The chemical problem at this site is one of mixed character. The surface is rich in lysine and carries an arginine, with a few acidic side chains among them, and its greasy footholds are small: an exposed tryptophan, a leucine, a couple of valines and some proline. A binder has to cover those apolar patches without leaving the surrounding charges unanswered, and it must also deal with loops whose backbone offers polar groups of its own. The target is cysteine proteinase inhibitor 5 from Phtheirospermum japonicum, a member of a family known for blocking papain-like proteases. Every structure and every outcome described here is computed, and no experiment has yet checked any of them.

Target sequence: MGGSKIVGGWQPIKNLTDPSVVKIANFAVAEHNQEPKATKLEFVSIISGERQVVAGLNYKLVISATESGSKSTKPDYYSTTVYEKSWEKLLKLISFQKLLKN

Starting binder sequence: SPFEEKYELVLLQIIEFLLDYFRKKYGLDPKDPKVQRLARRIARRIMKKLIKEIGKDGLMKKDFVDLMDVAKKILEEIEKAQ

Structure prediction before any mutation:
């Protein structure tokens, strides 16, 4: 790939409100919620993210979400990795992990 | 800029789609430099037509799946005109 600054490495996502990125975050939460033993979450916002070109796109996002049915409105933070191959309409959740407080 | 970043990401995905499409339909080797140059040339043509059809605002508002659906329709139009 001659001349592309975003090929081969992880690049910060500059526009976190891009519909392409917001879709990934919603998919990650929805997919997480489908696991039988998962604590159900409600997506709140994208905190940060990186994207990698790899015959499609890998996304690594830090998001905030609240636990469904929780009395607390204070969100927790999660790291998620999602693969998208847009021309095949393929989305795959690679990982979803609650971030631990130091 | 956000526009240039999204434009480049869409263009790269069109190129990857075309390489896969050419391999499947015409048996062309995606690692061949001539095939890569062809895919880039056609991808740029598709991108120009895409921007004409949906505008810069359309590019920024649509997700990649929707944008690739537009790109596929443009490829069909290009092939029918041959």
């Amino acid at each position: 790939m001659g001349g592309s600054k975003i090929v081969g490495g992880w690049q910060p996502i500059k526009n976190l409100t891009d519909p392409s990125v917001v879709k990934i975050a919603n998919f990650a939460v929805a997919e997480h919620n489908q696991e039988p033993k998962a604590t159900k979450l409600e997506f709140v916002s994208i905190i940060s993210g990186e994207r990698q070109v790899v015959a499609g796109l890998n996304y690594k996002l830090v998001i905030s979400a609240t636990e469904s049915g929780s009395k607390s409105t204070k969100p927790d933070y999660y790291s998620t990795t999602v693969y998208e191959k847009s021309w095949e309409k393929l989305l795959k959740l690679i990982s979803f992990q609650k971030l631990l407080k130091n | 800029s956000p526009f240039e970043e999204k434009y480049e990401l869409v263009l790269l995905q069109i190129i990857e789609f075309l390489l896969d499409y050419f391999r499947k339909k015409y048996g062309l080797d995606p690692k061949d430099p001539k095939v890569q140059r062809l895919a880039r040339r056609i991808a740029r043509r598709i991108m120009k037509k895409l921007i004409k059809e949906i505008g810069k605002d359309g590019l920024m508002k649509k997700d990649f799946v929707d944008l690739m659906d537009v790109a596929k329709k443009i490829l069909e139009e290009i092939e029918k005109a041959q």

The starting binder is a small helical protein of 82 residues that meets the target mainly through helix 1 and helix 4. On helix 1, binder E5 forms a salt bridge with target R51, K6 pairs with target D18, L12 rests on target V53, and F17 lies against target W87. On helix 4, F64 covers target S20 and L57, while M68 and K72 reach W87 and D69 pairs with target K89. This design is the first parent.

The first candidate carries P2→F, at the start of helix 1, where the proline has no lasting contact with the target. The modelled interface improves by a large margin, and F2 becomes part of the parent. The new ring sits against target K14 and N15, and neighboring E5 gains a hydrogen bond to the backbone of N15. A likely reason is that a large aromatic side chain buries surface that proline leaves open.

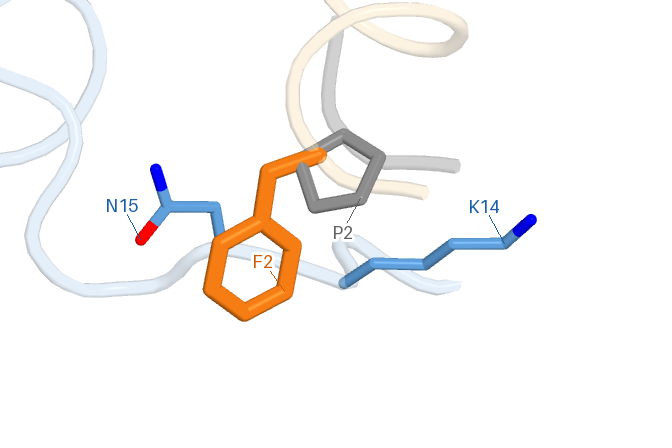
Close-up of P2→F, with the old side chain in gray, the new one in orange and target residues K14 and N15 in blue. Dashes in these pictures mark polar contacts in a single prediction; only those that persist from model to model count as bonds in the text.

The next candidate combines three mutations. L9→I changes a helix 1 residue that touches target R51; E16→D shortens an acid lying against target W87; D63→T, in the loop before helix 4, replaces an acid that contacts target S20 and forms a salt bridge with K23. The modelled interface improves plainly, and all three mutations are carried forward. I9 now reaches target L57 as well as R51, D16 hydrogen-bonds to the backbone of A55 while keeping W87, and T63 gives up the salt bridge for contact with P19. The shorter acid may suit the tight A55 loop better, but the mutations arrive together and none can be credited alone.

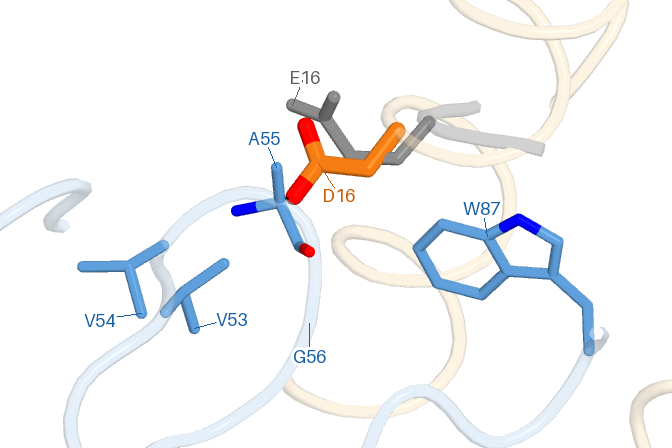
Close-up of E16→D beside target residues V53, V54, A55, G56 and W87.

M68→A trims a helix 4 methionine that lies against target W87. With this one mutation the modelled interface deteriorates sharply, and the parent stays. A68 still touches W87, and binder I14 and A71 move onto the same ring, but D16 loses its contact there and K24 loses a salt bridge with target E88. The small alanine probably leaves the tryptophan poorly covered.

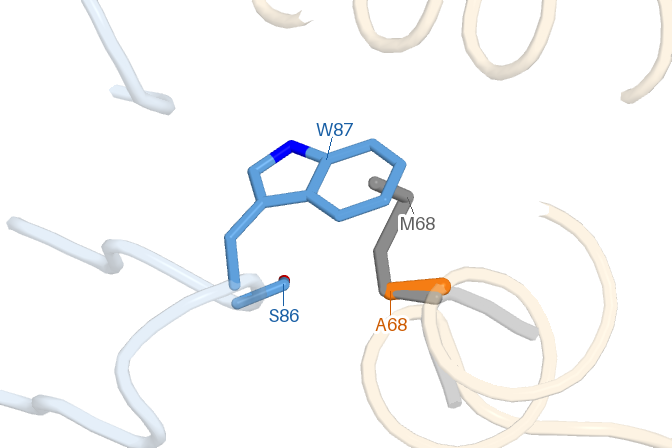
Close-up of M68→A beside target residues S86 and W87.

K48→R exchanges one basic residue for another on helix 2, where the lysine has no lasting contact with the target. The modelled interface is essentially unchanged, so the parent stays. R48 is equally remote, and the only shift is that binder E8 now touches target K5. A swap that keeps the charge and lies away from the interface would be expected to matter little.

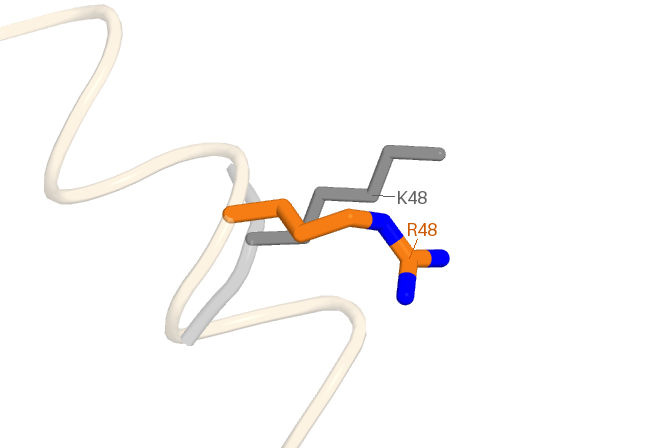
Close-up of K48→R, with no target residue close enough to be drawn.

Another candidate joins Q13→Y, D69→E and K72→E. In the parent, Q13 touches target L57 and hydrogen-bonds to S86, D69 holds K89 in a salt bridge, and K72 lies on W87 with a hydrogen bond to its backbone. The modelled interface deteriorates sharply, and the parent stays. Y13 actually gains contacts, reaching target G56, L57, S86 and W87, but E69 loses K89 and E72 keeps only a trace of W87. M68 also leaves W87. The losses along helix 4 probably outweigh what the tyrosine gains, although the three effects cannot be separated.

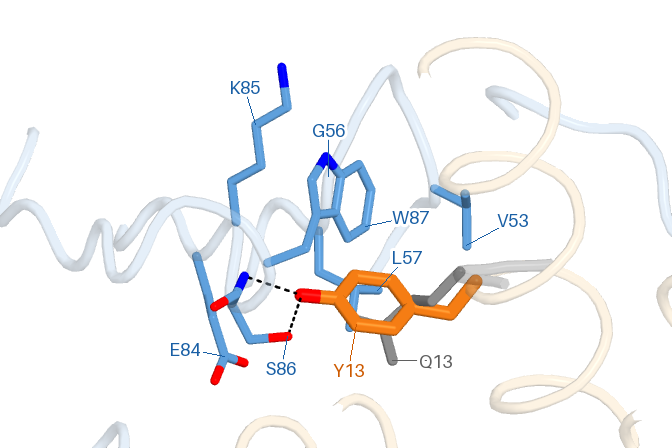
Close-up of Q13→Y among target residues V53, G56, L57, E84, K85, S86 and W87.

L50→I reshapes a greasy side chain on helix 2 that has no lasting contact with the target. The modelled interface holds level, and the parent is kept. I50 touches nothing on the target either, while M68 picks up contact with target S86. The two side chains are similar in size and equally apolar, which fits the lack of effect.

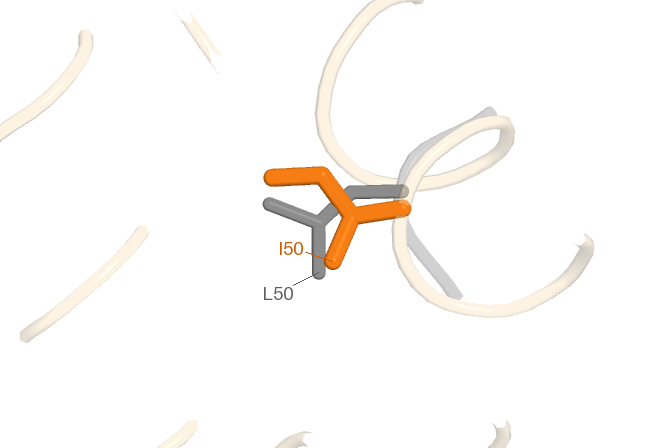
Close-up of L50→I, with no target residue close enough to be drawn.

F2→E revisits the start of helix 1, replacing the phenylalanine that covers target K14 and N15 with an acid. The modelled interface deteriorates sharply, so F2 stays. E2 keeps N15 but loses K14, and E5 loses its hydrogen bond to the N15 backbone. A negative charge might have been expected to suit a lysine, yet here the broad apolar surface of the ring seems to count for more.

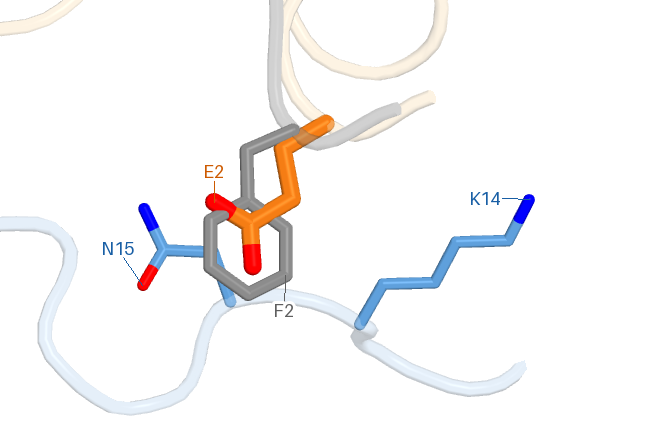
Close-up of F2→E beside target residues K14 and N15.

E8→K, L12→H and F64→K come together in one candidate. E8 only grazes target G3 and S4; L12 covers K5 and V53; F64 covers S20 and L57, and its own backbone hydrogen-bonds to S20. The modelled interface deteriorates sharply, and the parent stays. The model no longer settles on a reliable placement, so there are no new contacts to interpret. Putting polar or charged groups where two apolar side chains sat is a plausible cause, but no single mutation can be blamed.

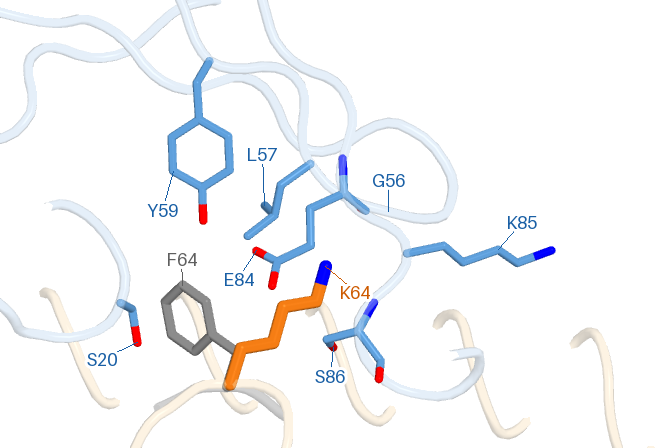
Close-up of F64→K, with the variant laid onto the parent's pose, near target residues S20, G56, L57, Y59, E84, K85 and S86.

F17→Q replaces the helix 1 phenylalanine that lies against target W87. The modelled interface deteriorates sharply, and the parent keeps F17. Q17 still touches W87, and binder L75 joins it there, but D16 loses the tryptophan and Q13 loses its hydrogen bond to S86. A polar amide is probably a poorer partner than an aromatic ring for a large aromatic surface.

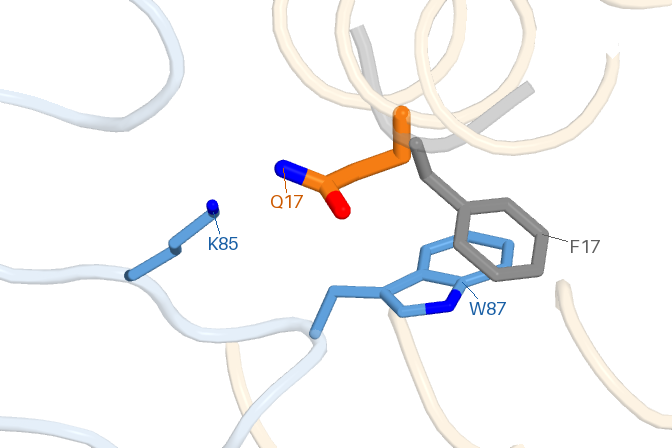
Close-up of F17→Q beside target residues K85 and W87.

The following candidate has E5→Y, K61→L and V65→Y. E5 now does a great deal in the parent: it touches target I13 and K14, hydrogen-bonds to the backbone of K14 and N15, and forms the salt bridge with R51. K61, on helix 3, only brushes P19, and V65, on helix 4, touches S86 and K89. The modelled interface deteriorates sharply, and the parent stays. Y65 spreads over target E84, S86, K89 and L91, and L61 is as marginal as the lysine was. Y5 keeps a hydrogen bond to R51 but loses the salt bridge, since tyrosine lacks the acid's charge. That loss may matter most, though the combination leaves it unproven.

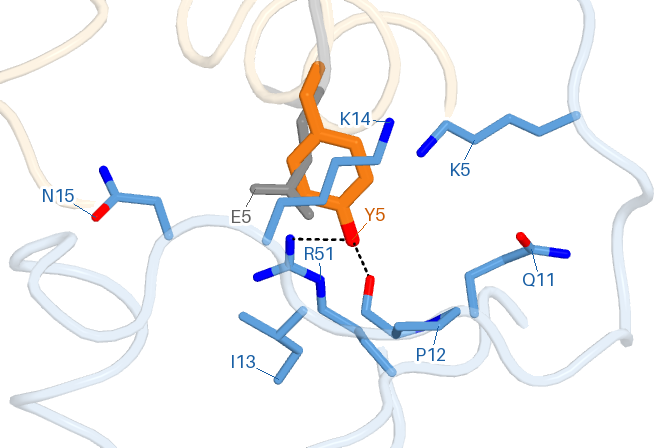
Close-up of E5→Y near target residues K5, Q11, P12, I13, K14, N15 and R51.

K61→S tests helix 3 by itself, at the lysine that only brushes target P19. The modelled interface stays about the same, and the parent is retained. S61 grazes P19 just as lightly, and E8 gains contact with target K5. Such a marginal side chain probably has little to lose.

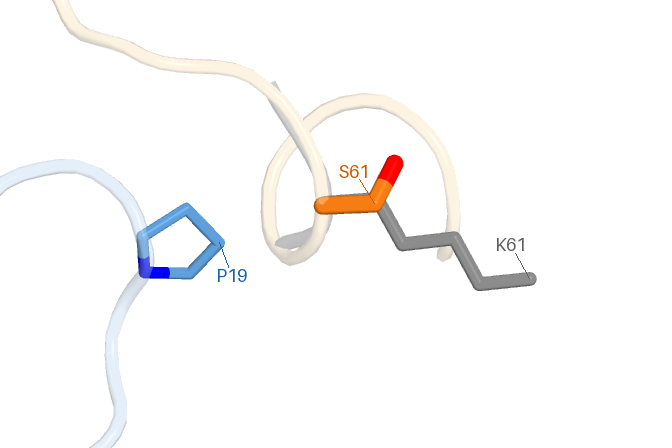
Close-up of K61→S beside target residue P19.

D16→P, D20→T and M60→F are combined next. D16 hydrogen-bonds to the backbone of target A55 and touches W87; D20 sits near the like-charged E88; M60, on helix 3, only skims N15, D18 and P19. The modelled interface deteriorates sharply, and the parent stays. No dependable placement emerges, so contacts offer no explanation. Proline is a poor fit within a helix, which makes D16→P a suspect, but only that.

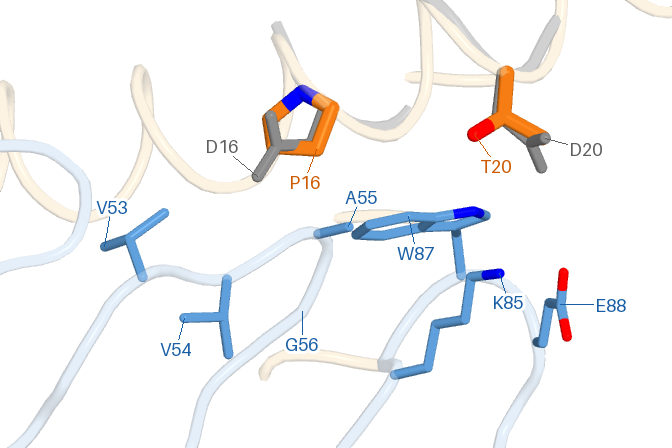
Close-up of D16→P and D20→T, with the variant laid onto the parent's pose, near target residues V53, V54, A55, G56, K85, W87 and E88.

One candidate changes three contacting residues of helix 1: F2→D, K6→A and F17→I. F2 covers target K14 and N15, K6 pairs with D18, and F17 lies on W87. The modelled interface deteriorates sharply, and the parent stays. The binder's position becomes uncertain. Two aromatic rings and one charge partner disappear at once, a likely source of trouble that cannot be divided among the three.

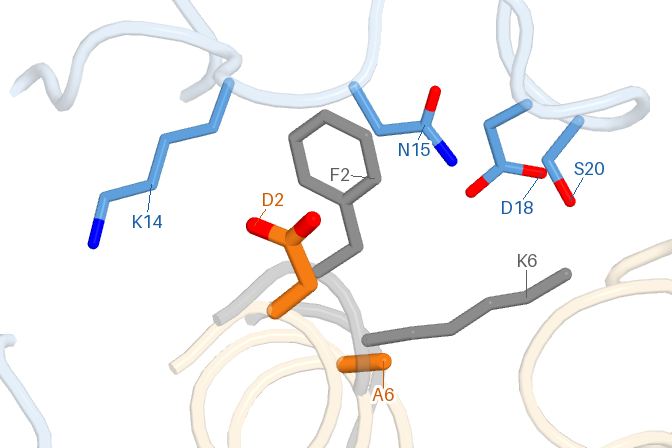
Close-up of F2→D and K6→A, with the variant laid onto the parent's pose, near target residues K14, N15, D18 and S20.

E5→F, F64→H and K72→L again touch both main helices. E5 holds target R51 and the K14–N15 backbone, F64 covers S20 and L57, and K72 hydrogen-bonds to the backbone of W87 while lying against it. The modelled interface deteriorates sharply, and the parent stays. Once more the model finds no trustworthy arrangement. Both charged residues give way to apolar ones, so lost polar pairing is a reasonable guess, without a single culprit.

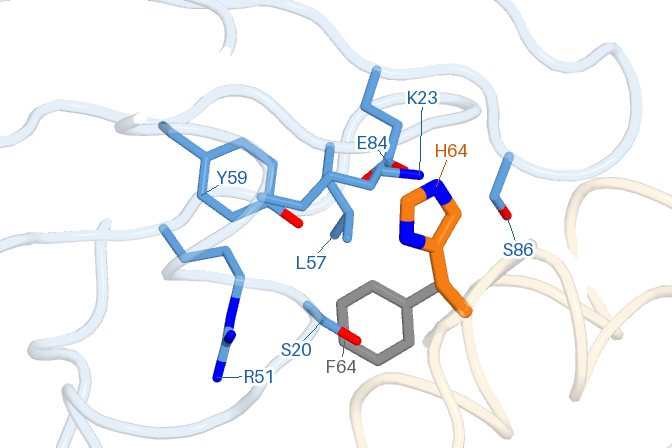
Close-up of F64→H, with the variant laid onto the parent's pose, near target residues S20, K23, R51, L57, Y59, E84 and S86.

F64→M changes that helix 4 position alone, where the phenylalanine covers target S20 and L57 and its backbone hydrogen-bonds to S20. The modelled interface improves plainly, and M64 enters the parent. M64 itself touches only S86, giving up the old contacts. Around it, Q13 shifts its hydrogen bond from S86 to the backbone of G56, and D20 gains one to W87. Methionine is apolar but more flexible than phenylalanine, which may let its neighbors settle better; its own contacts do not explain the gain.

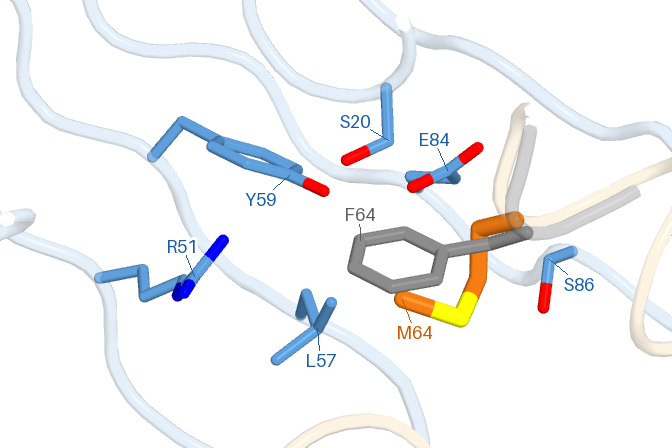
Close-up of F64→M near target residues S20, R51, L57, Y59, E84 and S86.

F2→H, D16→M and M68→H come as a set. F2 covers target K14 and N15, D16 hydrogen-bonds to the A55 backbone and touches W87, and M68 lies on S86 and W87. The modelled interface deteriorates sharply, and the parent stays. The binder moves to a different pose: M16 now meets target K60, L61, V62 and S79, H68 hydrogen-bonds to E50, and H2 has no lasting partner. Losing two apolar anchors and an acid may weaken the hold on the original site, but the mutations cannot be ranked.

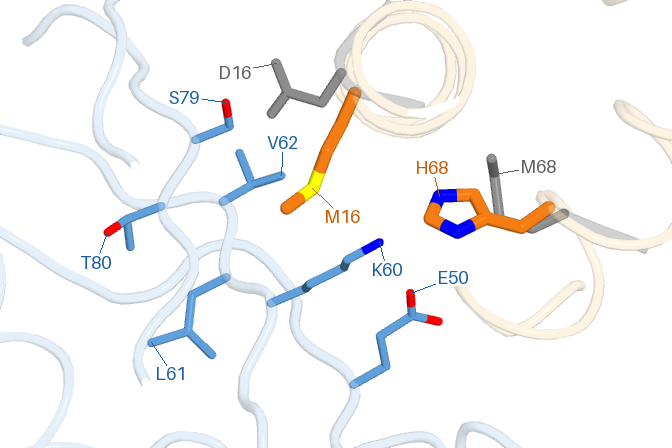
Close-up of D16→M and M68→H, with the old binder laid onto the new pose, near target residues E50, K60, L61, V62, S79 and T80.

E5→L, I9→K and K62→M share another candidate. E5 has its salt bridge with target R51 and its backbone hydrogen bonds at K14 and N15, I9 touches R51 and L57, and K62, in the loop before helix 4, only skims D18 and S20. The modelled interface deteriorates sharply, and the parent stays. The binder cannot be placed with confidence. One possible reason is charge: an acid facing R51 is lost while a lysine arrives close to the same arginine.

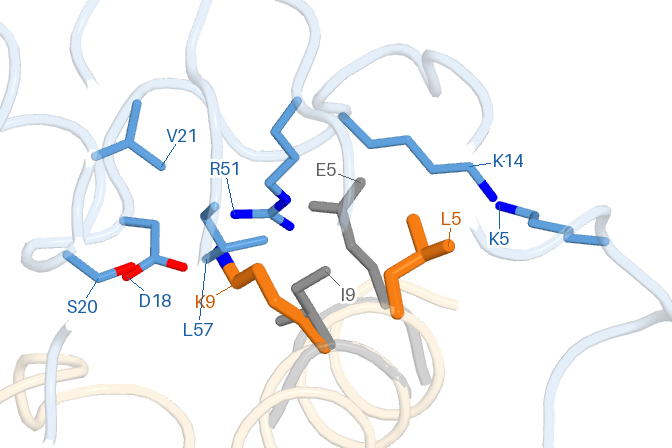
Close-up of E5→L and I9→K, with the variant laid onto the parent's pose, near target residues K5, K14, D18, S20, V21, R51 and L57.

E8→G, Q13→H and F17→Y all fall on helix 1. E8 just grazes target K5, Q13 touches G56 and L57 with a hydrogen bond to the G56 backbone, and F17 lies on W87. The modelled interface deteriorates sharply, and the parent stays. No firm placement survives to be examined. Glycine tends to loosen helices, and the other two mutations alter contacting side chains, so the cause remains open.

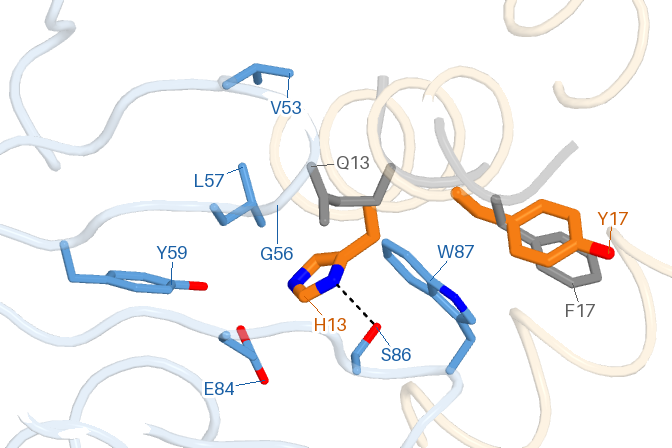
Close-up of Q13→H and F17→Y near target residues V53, G56, L57, Y59, E84, S86 and W87.

E5→L now appears without companions, removing the acid that pairs with target R51, touches I13 and K14, and hydrogen-bonds to the backbone of K14 and N15. The modelled interface deteriorates sharply, and the parent stays. The placement is again unreliable, so this mutation is enough by itself to undo the predicted complex. Leucine can offer neither the charge nor the hydrogen bonds of glutamate, which probably explains the loss.

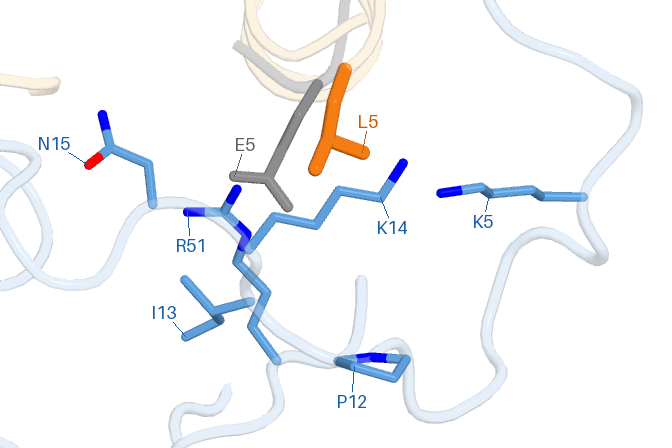
Close-up of E5→L, with the variant laid onto the parent's pose, near target residues K5, P12, I13, K14, N15 and R51.

The best design overall is therefore the parent that gained F64→M. It differs from the start by P2→F, L9→I, E16→D, D63→T and F64→M, and its modelled interface is far better than the starting one.

Final binder sequence: SFFEEKYEIVLLQIIDFLLDYFRKKYGLDPKDPKVQRLARRIARRIMKKLIKEIGKDGLMKKTMVDLMDVAKKILEEIEKAQ

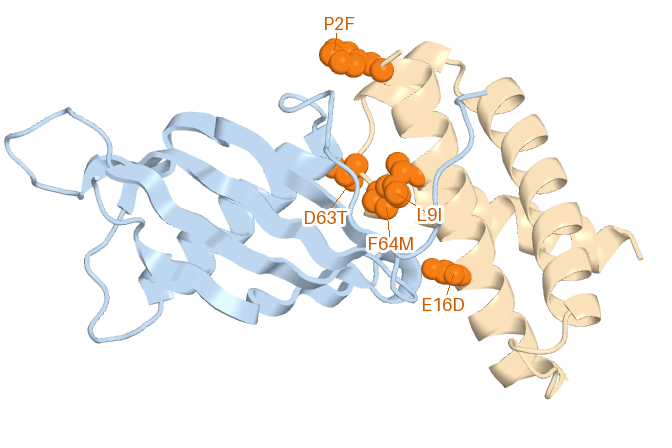
The whole final complex, with the target in pale blue, the binder in pale orange and the side chains that differ from the start as orange spheres.

Taken together, the predictions favor a binder that meets this target with apolar side chains at a few fixed points and well-placed charges between them. Position 2 wants a large aromatic residue over target K14 and N15; glutamate fails there alone, and aspartate and histidine fail in company. Position 5 wants glutamate, which answers R51 and the nearby loop backbone. Leucine alone is enough to spoil it, and tyrosine and phenylalanine fare no better within combinations.

Target W87 needs broad cover. Phenylalanine at 17 and methionine at 68 supply it, and single mutations to glutamine and alanine, respectively, are costly even though each new residue still touches the tryptophan. Touching a residue, then, is not the same as covering it well. Position 64 favors flexible, apolar methionine over phenylalanine; lysine and histidine appear only in failed combinations, so the case against them is weaker.

Other preferences are more tentative. Aspartate at 16 suits the A55 backbone, isoleucine at 9 suits R51 and L57, and threonine at 63 is tolerated, but these arrived together. Keeping K6 opposite D18, glutamine at 13, D69 opposite K89 and K72 by W87 looks prudent, since every candidate that changes one of them does badly, though always alongside other mutations. By contrast, K48→R, L50→I and K61→S change little, so positions away from the contact surface, or only grazing it, appear to be the safer places to vary. What the predictions advise against is removing the acid that faces R51, putting an acid in place of the ring at position 2, or thinning the apolar cover over W87.